The target is KdsC, a bacterial 3-deoxy-D-manno-octulosonate 8-phosphate phosphatase. The site in question is a beta strand on its surface, together with the helices and loops on either side.

Target sequence: MTKKQVIAKARNIKVIATDVDGVLTEGFVFIKGDHEEPFGKFNIQDGLAISLAHKGGLKIVVISGRKSLATEARCHKLGIDFAYTGVNNKQEKLYQVAKELDISCSEIAYIGDDLIDLPAMVVAGLNFAPANAVDDVKKRVDYVSNISGGNGVLREVVELILKAQGSYDVILAEYLTKN

Starting minibinder, 76 residues: DRELDFRSSSGRSFRLRASPARDDRRRASIVFPDGSTFMAFGSVEDVDRSLIRALRSDAGVSDDDDFDAVRRFLDQ

The predicted pose of the binder on its target:
């Protein structure tokens, strides 16, 4: 898909739904012998992406196949609008997000990196993958990032959509003139 | 946090959690029958509305009496 076609679709987006592992993170998990994840490693620039999205009238939603206390803590601290964790069927959850927000799935952008994301991508309006996503995902999305998971992919997607909608420069001007 | 083990009129079981409101801020969650979890954070009004809408989006929770029970939980 051309960059022009991606920008045209981005104009219709109201919600960004994102995977966690391999998108907000580098795709590594830390495991203790009791099967609990002691830490998560998240990119700080993705943190500001939530505020930028909200300033531009976008909502951010997390859809994760894993339950993780680290993910829950990150979502809470960032002010993520809402999150689904422990999800077995990401397509069904995307329909639930659309129904809750009274939108269509065509107004949802989805960011994913692995085969478990493909069911959501089938119904989403605009699809993104990190640079290090699996090949079968990368060849099926609308835009492949030059950024690997955990290194600012959410931030890049938020900025792309805000620019396509004409709101990014207004938001940037606020930072440049902030008293 | 307050919890409610809620069983819908269709027989589906949910666990609801809601934090006390502090400065008009709340977090809430639903554990669905399939084990997945919904979480929301924000103003009391936004969170409570999101929690109701998330339950409504589940095909097994459509009865108005079910939502009355949930609203009573949130109002306490």
């Amino acid at each position: 898909m051309t960059k022009k076609q991606v920008i045209a679709k981005a104009r219709n987006i109201k919600v960004i739904a994102t995977d966690v592992d391999g998108v907000l993170t580098e795709g590594f998990v830390f495991i203790k012998g009791d099967h609990e994840e002691p830490f998560g490693k998240f990119n700080i620039q993705d943190g500001l992406a939530i505020s930028l999205a909200h300033k531009g009238g976008l909502k951010i939603v997390v859809i994760s196949g894993r339950k993780s206390l680290a993910t829950e803590a990150r979502c809470h601290k960032l002010g993520i609008d809402f999150a689904y964790t422990g999800v077995n069927n990401k397509q069904e959850k995307l329909y639930q997000v659309a129904k809750e927000l009274d939108i269509s799935c065509s107004e949802i952008a989805y960011i994913g990196d692995d085969l478990i994301d493909l069911p959501a991508m089938v119904v989403a309006g605009l699809n993104f993958a990190p640079a290090n996503a699996v090949d079968d995902v990368k060849k099926r999305v609308d835009y492949v990032s030059n950024i690997s998971g955990g290194n600012g992919v959410l931030r890049e997607v938020v900025e792309l959509i805000l620019k396509a909608q004409g709101s990014y420069d207004v938001i940037l001007a606020e930072y440049l003139t902030k008293n | 946090d307050r919890e409610l083990d809620f069983r819908s009129s269709s027989g589906r079981s949910f666990r609801l959690r809601a934090s006390p409101a502090r400065d008009d801020r709340r977090r809430a969650s639903i554990v669905f029958p399939d084990g997945s979890t919904f979480m929301a954070f924000g103003s009391v009004e936004d969170v409570d509305r999101s929690l109701i809408r998330a339950l409504r989006s589940d095909a097994g929770v459509s009865d108005d009496d079910d939502f009355d029970a949930v609203r009573r939980f949130l109002d306490q």

All the structures and outcomes here are model predictions, not experimental results.

At the start, the binder's fourth strand pairs with the target's strand through backbone hydrogen bonds to target A83 and T85. Its side chains reach target E72 and H76 on one side and F82 and Y84 on the other, while the binder's first helix meets target Q96, K99 and E100. Each step mutates the working design, meaning the best one so far.

We begin with F38Y and S50H. Binder F38, on the pairing strand, rests against target F82, Y84 and E100, and S50, in the first helix, grazes E100. The variant's affinity is estimated to be lower than that of the starting design, so both mutations are dropped. No reliable bound structure emerges. The added hydroxyl or the larger histidine may crowd the interface, but their effects cannot be separated.

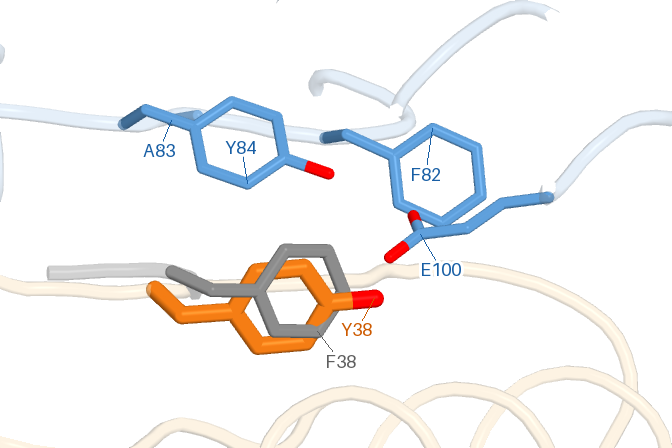
F38Y beside target F82, Y84 and E100, with the old side chain in gray, the new one in orange and target residues in blue. Here and below, any dashes link polar atoms that lie close in one sampled model; a bond that most other predictions lack is treated as absent in the text.

Next come F41K and S50A. Binder F41, further along the pairing strand, leans on target H76, and S50 again has only its slight contact with E100. Once these mutations are made, the predicted interaction is strengthened, and both are kept.

The binder shifts position. Its K41 lies against target G79 and forms a backbone hydrogen bond with D81, while A50 nestles against target F82 and E100, its backbone bonding to the latter. Binder R27 picks up a hydrogen bond to target H76, and binder F32 leaves Y84. Longer strand pairing and a snugger helix could each explain the gain.

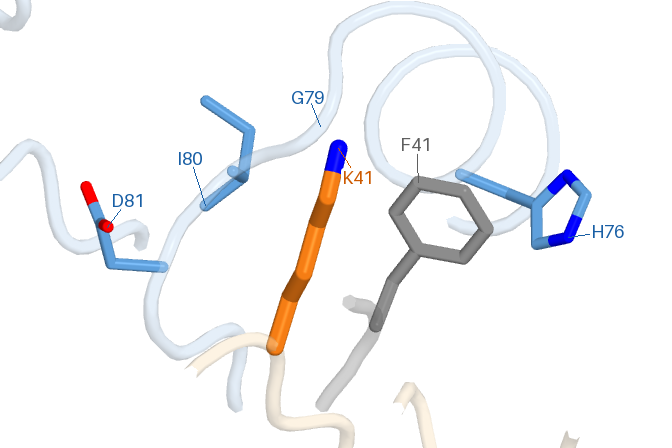
F41K with target H76, G79, I80 and D81.

The third step combines R27Y and F73W. Binder R27, on the third strand, touches and hydrogen-bonds to target H76, whereas F73, in the second helix, has no lasting contact with the target. The pair leaves the binder's modelled hold tighter and joins the working design. Y27 sits against H76 without the hydrogen bond, W73 stays off the interface, and binder A50 loses its backbone bond to E100. An aromatic ring may suit the histidine better, though W73 could also help from within the binder's fold.

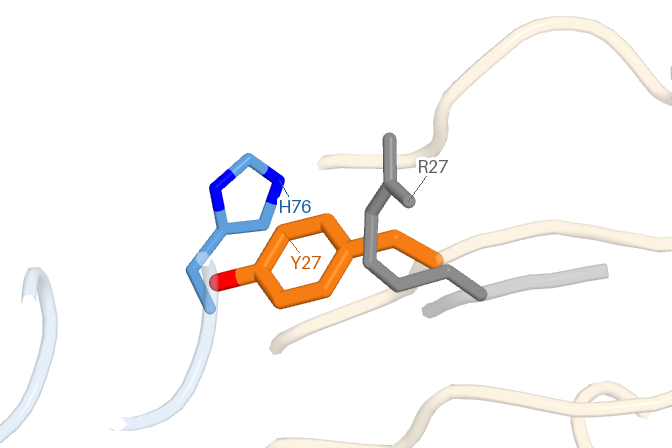
R27Y next to target H76.

D46P and D58N both alter the first helix. Binder D46 only brushes target E100, while D58 makes a salt bridge with target K93 and a hydrogen bond with Q96. For this variant, computed affinity declines sharply, and neither mutation stays. P46 still brushes E100, but the neutral N58 keeps neither partner. Losing the charge pair is a plausible cause, and proline may also disturb the helix.

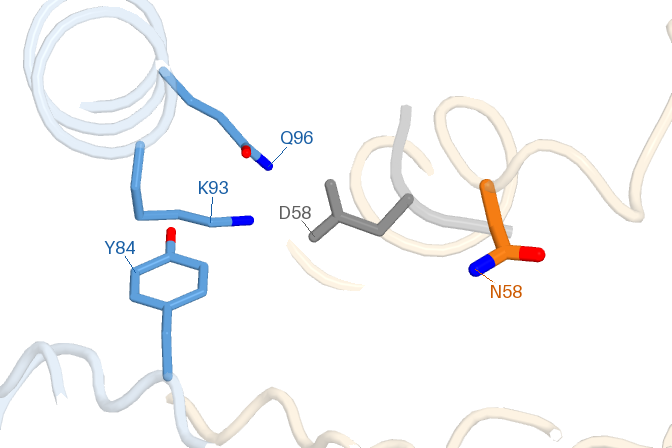
D58N with target Y84, K93 and Q96.

Y27R and M39L are tried together. Binder Y27 contacts target H76, and M39 lies against target E72 and A83 while pairing with the A83 backbone. With both in place, the binder is predicted to fall far short of the working design, which stands. The model cannot place this variant with confidence, so there are no contacts to explain the drop. Either removing the ring or swapping flexible methionine for branched leucine could be responsible.

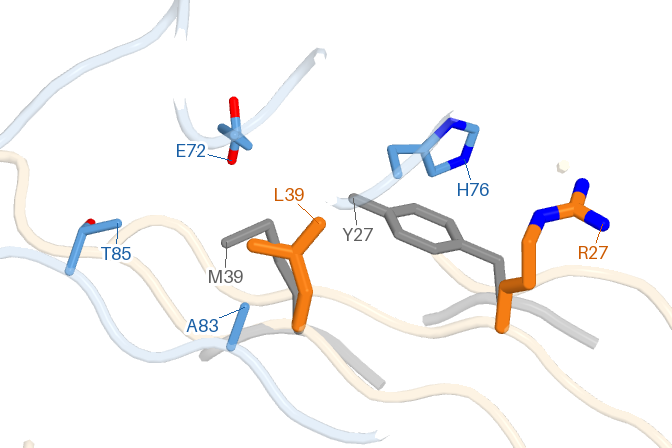
M39L and Y27R among target E72, H76, A83 and T85.

R53N comes alone. Binder R53, in the first helix, presses against target E100 and forms a salt bridge with it. Predicted affinity goes up, and N53 is carried forward. The asparagine makes a hydrogen bond to E100 instead. A salt bridge is not automatically the better contact: a shorter side chain may fit this gap more easily and give up less freedom of movement on binding.

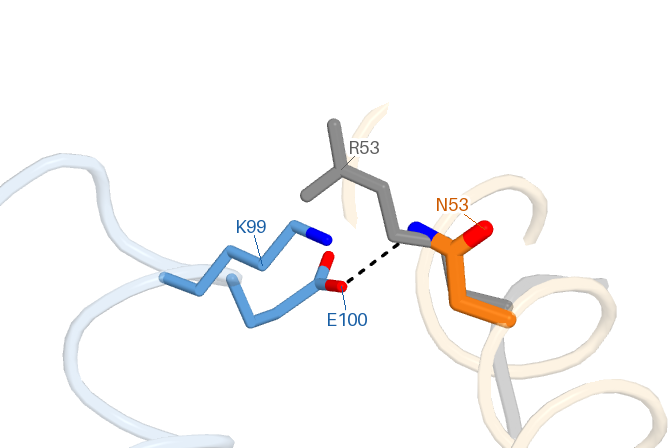
R53N near target K99 and E100.

Now K41F is paired with A50R. Binder K41 touches target G79 and bonds to the D81 backbone, and A50 is tucked against target F82 and E100. Affinity is estimated to be lower than the working design's, so the pair is set aside. F41 retains the lysine's contacts. R50 keeps its packing and adds a salt bridge to E100, but it also approaches the positive charge of target K59. That repulsion, or arginine's bulk, may outweigh the new bridge, although F41 could share the blame.

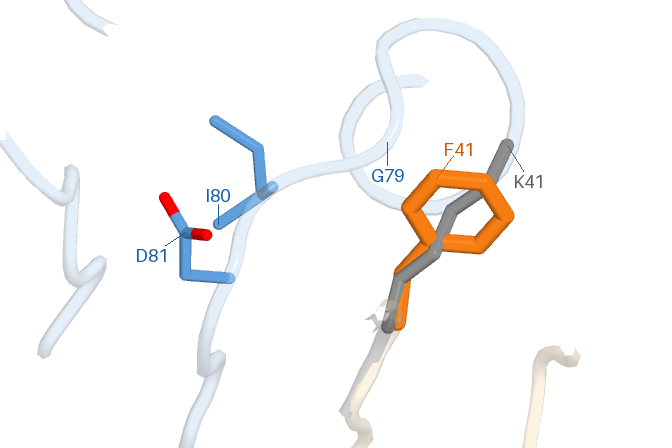
K41F alongside target G79, I80 and D81.

F38Y returns, this time with A50V. Binder F38 sits on target F82 and Y84, and A50 meets F82 and E100. Once the two are made, the modelled interaction is severely undermined, and both are discarded. There is no dependable structure to inspect. Each mutation enlarges a side chain next to F82, so a shortage of room is a reasonable guess.

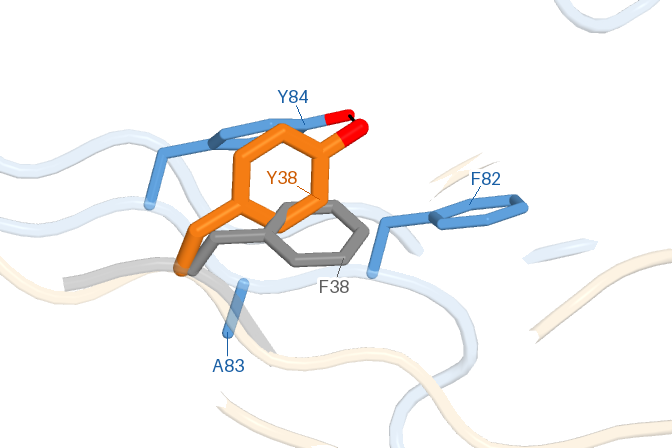
F38Y with target F82, A83 and Y84.

The following step joins F38Y to A40D. Both original residues are on the pairing strand and touch target F82, with F38 also reaching Y84. The mutations leave the predicted hold much looser, and the working design is unchanged. Again no trustworthy complex is found. A charged aspartate against a phenylalanine ring would probably be costly. All three F38Y variants have also fared poorly, which casts suspicion on the hydroxyl without isolating it.

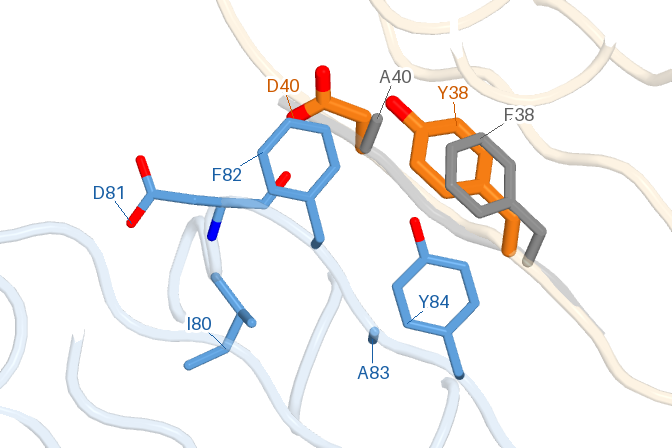
F38Y and A40D along target I80 through Y84.

A40Y and D58K change the binder alanine beside target F82 and the aspartate that bridges to target K93. For this variant, expected affinity falls steeply, so neither is retained. Y40 reaches both F82 and Y84, but binder F38 loses F82 and A50 loses E100. Binder T37 trades a hydrogen bond with target T85 for one with E72, and K58 finds no stable partner. The tyrosine seems to displace its neighbors, while the charge reversal removes a likely anchor.

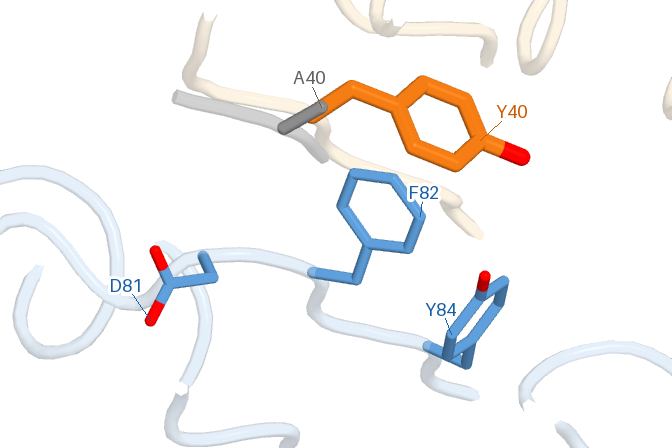
A40Y with target D81, F82 and Y84.

N53D puts an acid in place of the binder amide that hydrogen-bonds to target E100. With it, the binder is predicted to roughly match the working design, and N53 stays. D53 touches E100, bringing two negative charges close together. Meanwhile binder A50 regains its backbone bond to E100, and K41 loses contact with target G79. The regained bond may offset some repulsion, but the contacts do not clearly explain the tolerance.

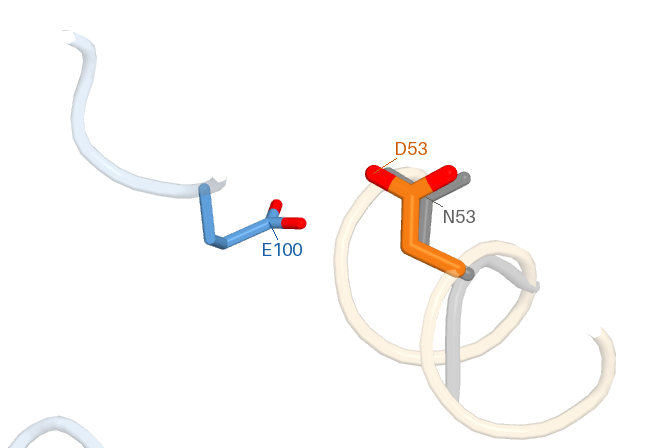
N53D beside target E100.

Y27R is now combined with M39I, replacing the binder's ring on target H76 and its methionine on target E72 and A83. Computed affinity goes down a long way, and both are rejected. R27 hardly reaches H76, whereas I39 keeps the methionine's packing partners and backbone bond. Weaker contact with H76 is the visible difference, though isoleucine's branched shape may also fit less well.

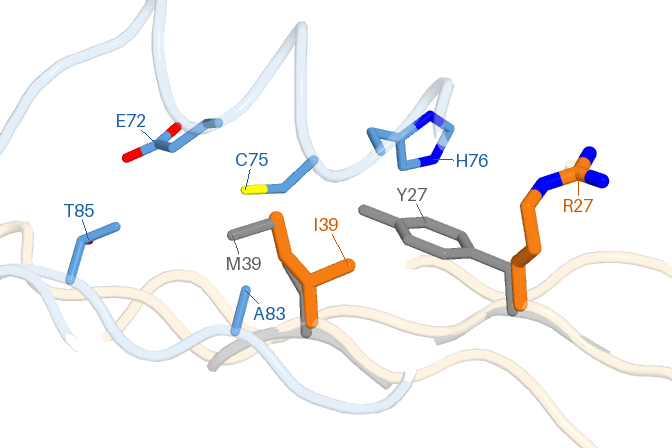
M39I and Y27R with target E72, C75, H76 and A83.

Next is K41F with A50D. Binder K41 contacts target G79 and the D81 backbone, while A50 rests on target F82 and E100. The variant's affinity is estimated to be far below that of the working design, which is kept. F41 again preserves the lysine's contacts, but D50 touches only F82. Binder R49 loses its salt bridge to E100, and T37 loses a backbone hydrogen bond to target T85. The new acid may be pushing E100 away, although a cost from F41 cannot be excluded.

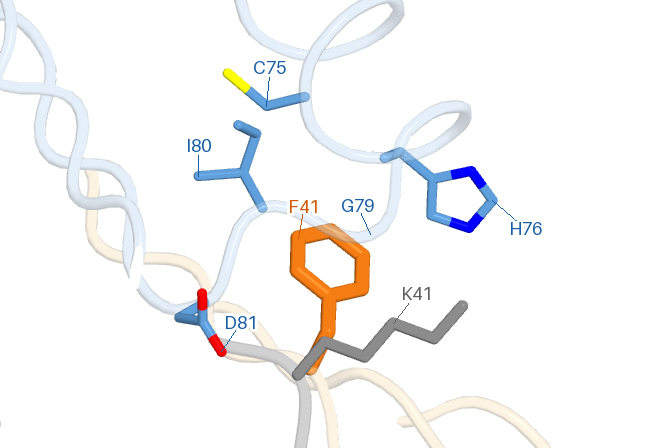
K41F near target H76, G79, I80 and D81.

M39D and S57Q involve both strand and helix. Binder M39 lies against target E72 and A83, and S57 hydrogen-bonds to target Q96. Once they are made, the predicted interaction is greatly weakened, and neither goes forward. D39 keeps the backbone bond to A83 but gives up the packing and sets a negative charge near E72. Q57 touches Q96 without the hydrogen bond, and binder K41 slips off target G79. Lost packing and repulsion at position 39 look the likelier cause.

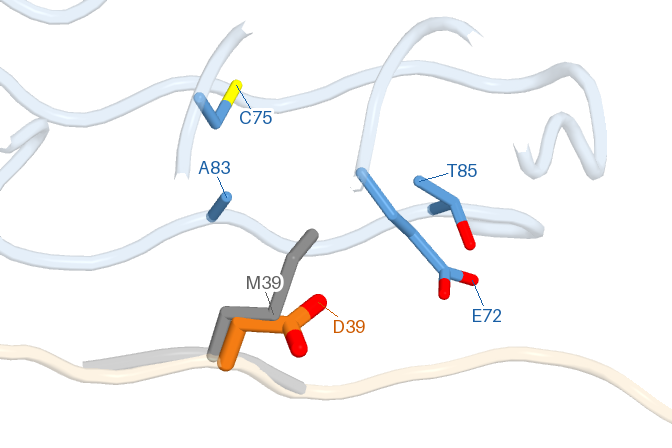
M39D with target E72, C75, A83 and T85.

A54Q and S57E both sit in the first helix. Binder A54 has no consistent target contact, and S57 has its hydrogen bond to target Q96. These mutations leave the modelled hold tighter, and both enter the working design. Q54 reaches target Y84 and E57 forms a salt bridge with target K99, although binder K41 no longer touches G79. The longer side chains appear to span gaps the short ones could not, and either or both may supply the gain.

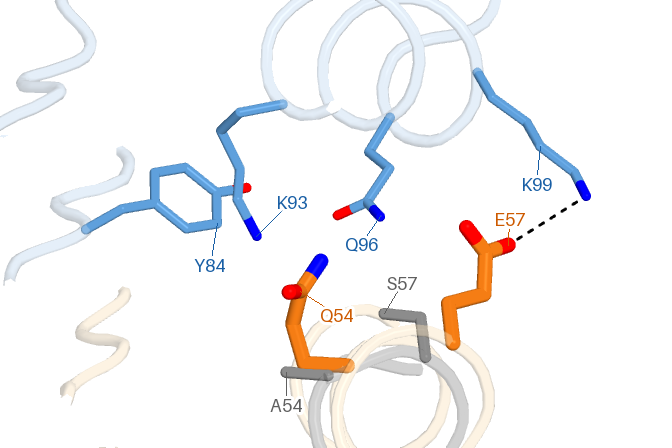
S57E and A54Q among target Y84, K93, Q96 and K99.

E57W then replaces the binder glutamate that pairs with target K99. For this variant, predicted affinity holds about steady, so E57 remains. The tryptophan spreads across target Q96, K99 and E100, suggesting that broad packing can make up for the lost salt bridge here.

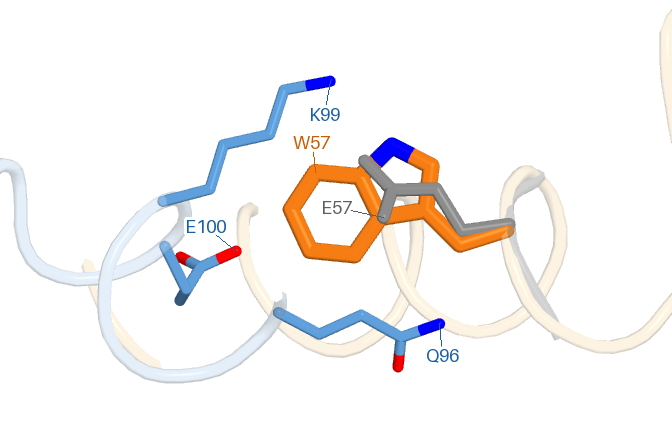
E57W with target Q96, K99 and E100.

The best design overall therefore carries R27Y, F41K, S50A, R53N, A54Q, S57E and F73W. It is predicted to bind far better than the starting design, and its interface is modelled with confidence.

Final sequence: DRELDFRSSSGRSFRLRASPARDDRRYASIVFPDGSTFMAKGSVEDVDRALINQLREDAGVSDDDDFDAVRRWLDQ

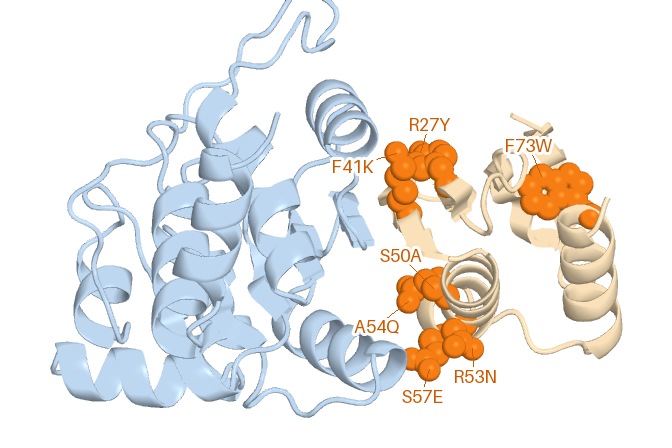
The final complex, with the target in pale blue, the binder in pale orange and side chains that differ from the start as orange spheres.

The predictions favor a binder that extends the target's sheet, with binder positions 37, 39 and 41 pairing to the backbones of target T85, A83 and D81. Along that strand they prefer phenylalanine at 38 against target F82 and Y84, methionine at 39 against E72 and A83, a small alanine at 40 and lysine at 41. A tyrosine at binder position 27 covers target H76. Most of these preferences come from paired mutations, so individual credit is uncertain.

In the binder's first helix, the predictions favor alanine at 50, with R49 and a short polar residue at 53 meeting target E100. They also favor glutamine at 54 reaching target Y84, glutamate or tryptophan at 57 beside K99, and aspartate at 58 bridging to K93. They argue against adding bulk or charge around target F82 from binder positions 38, 40 and 50, placing an acid at 39, returning to arginine at 27, or giving up the negative charge at 58.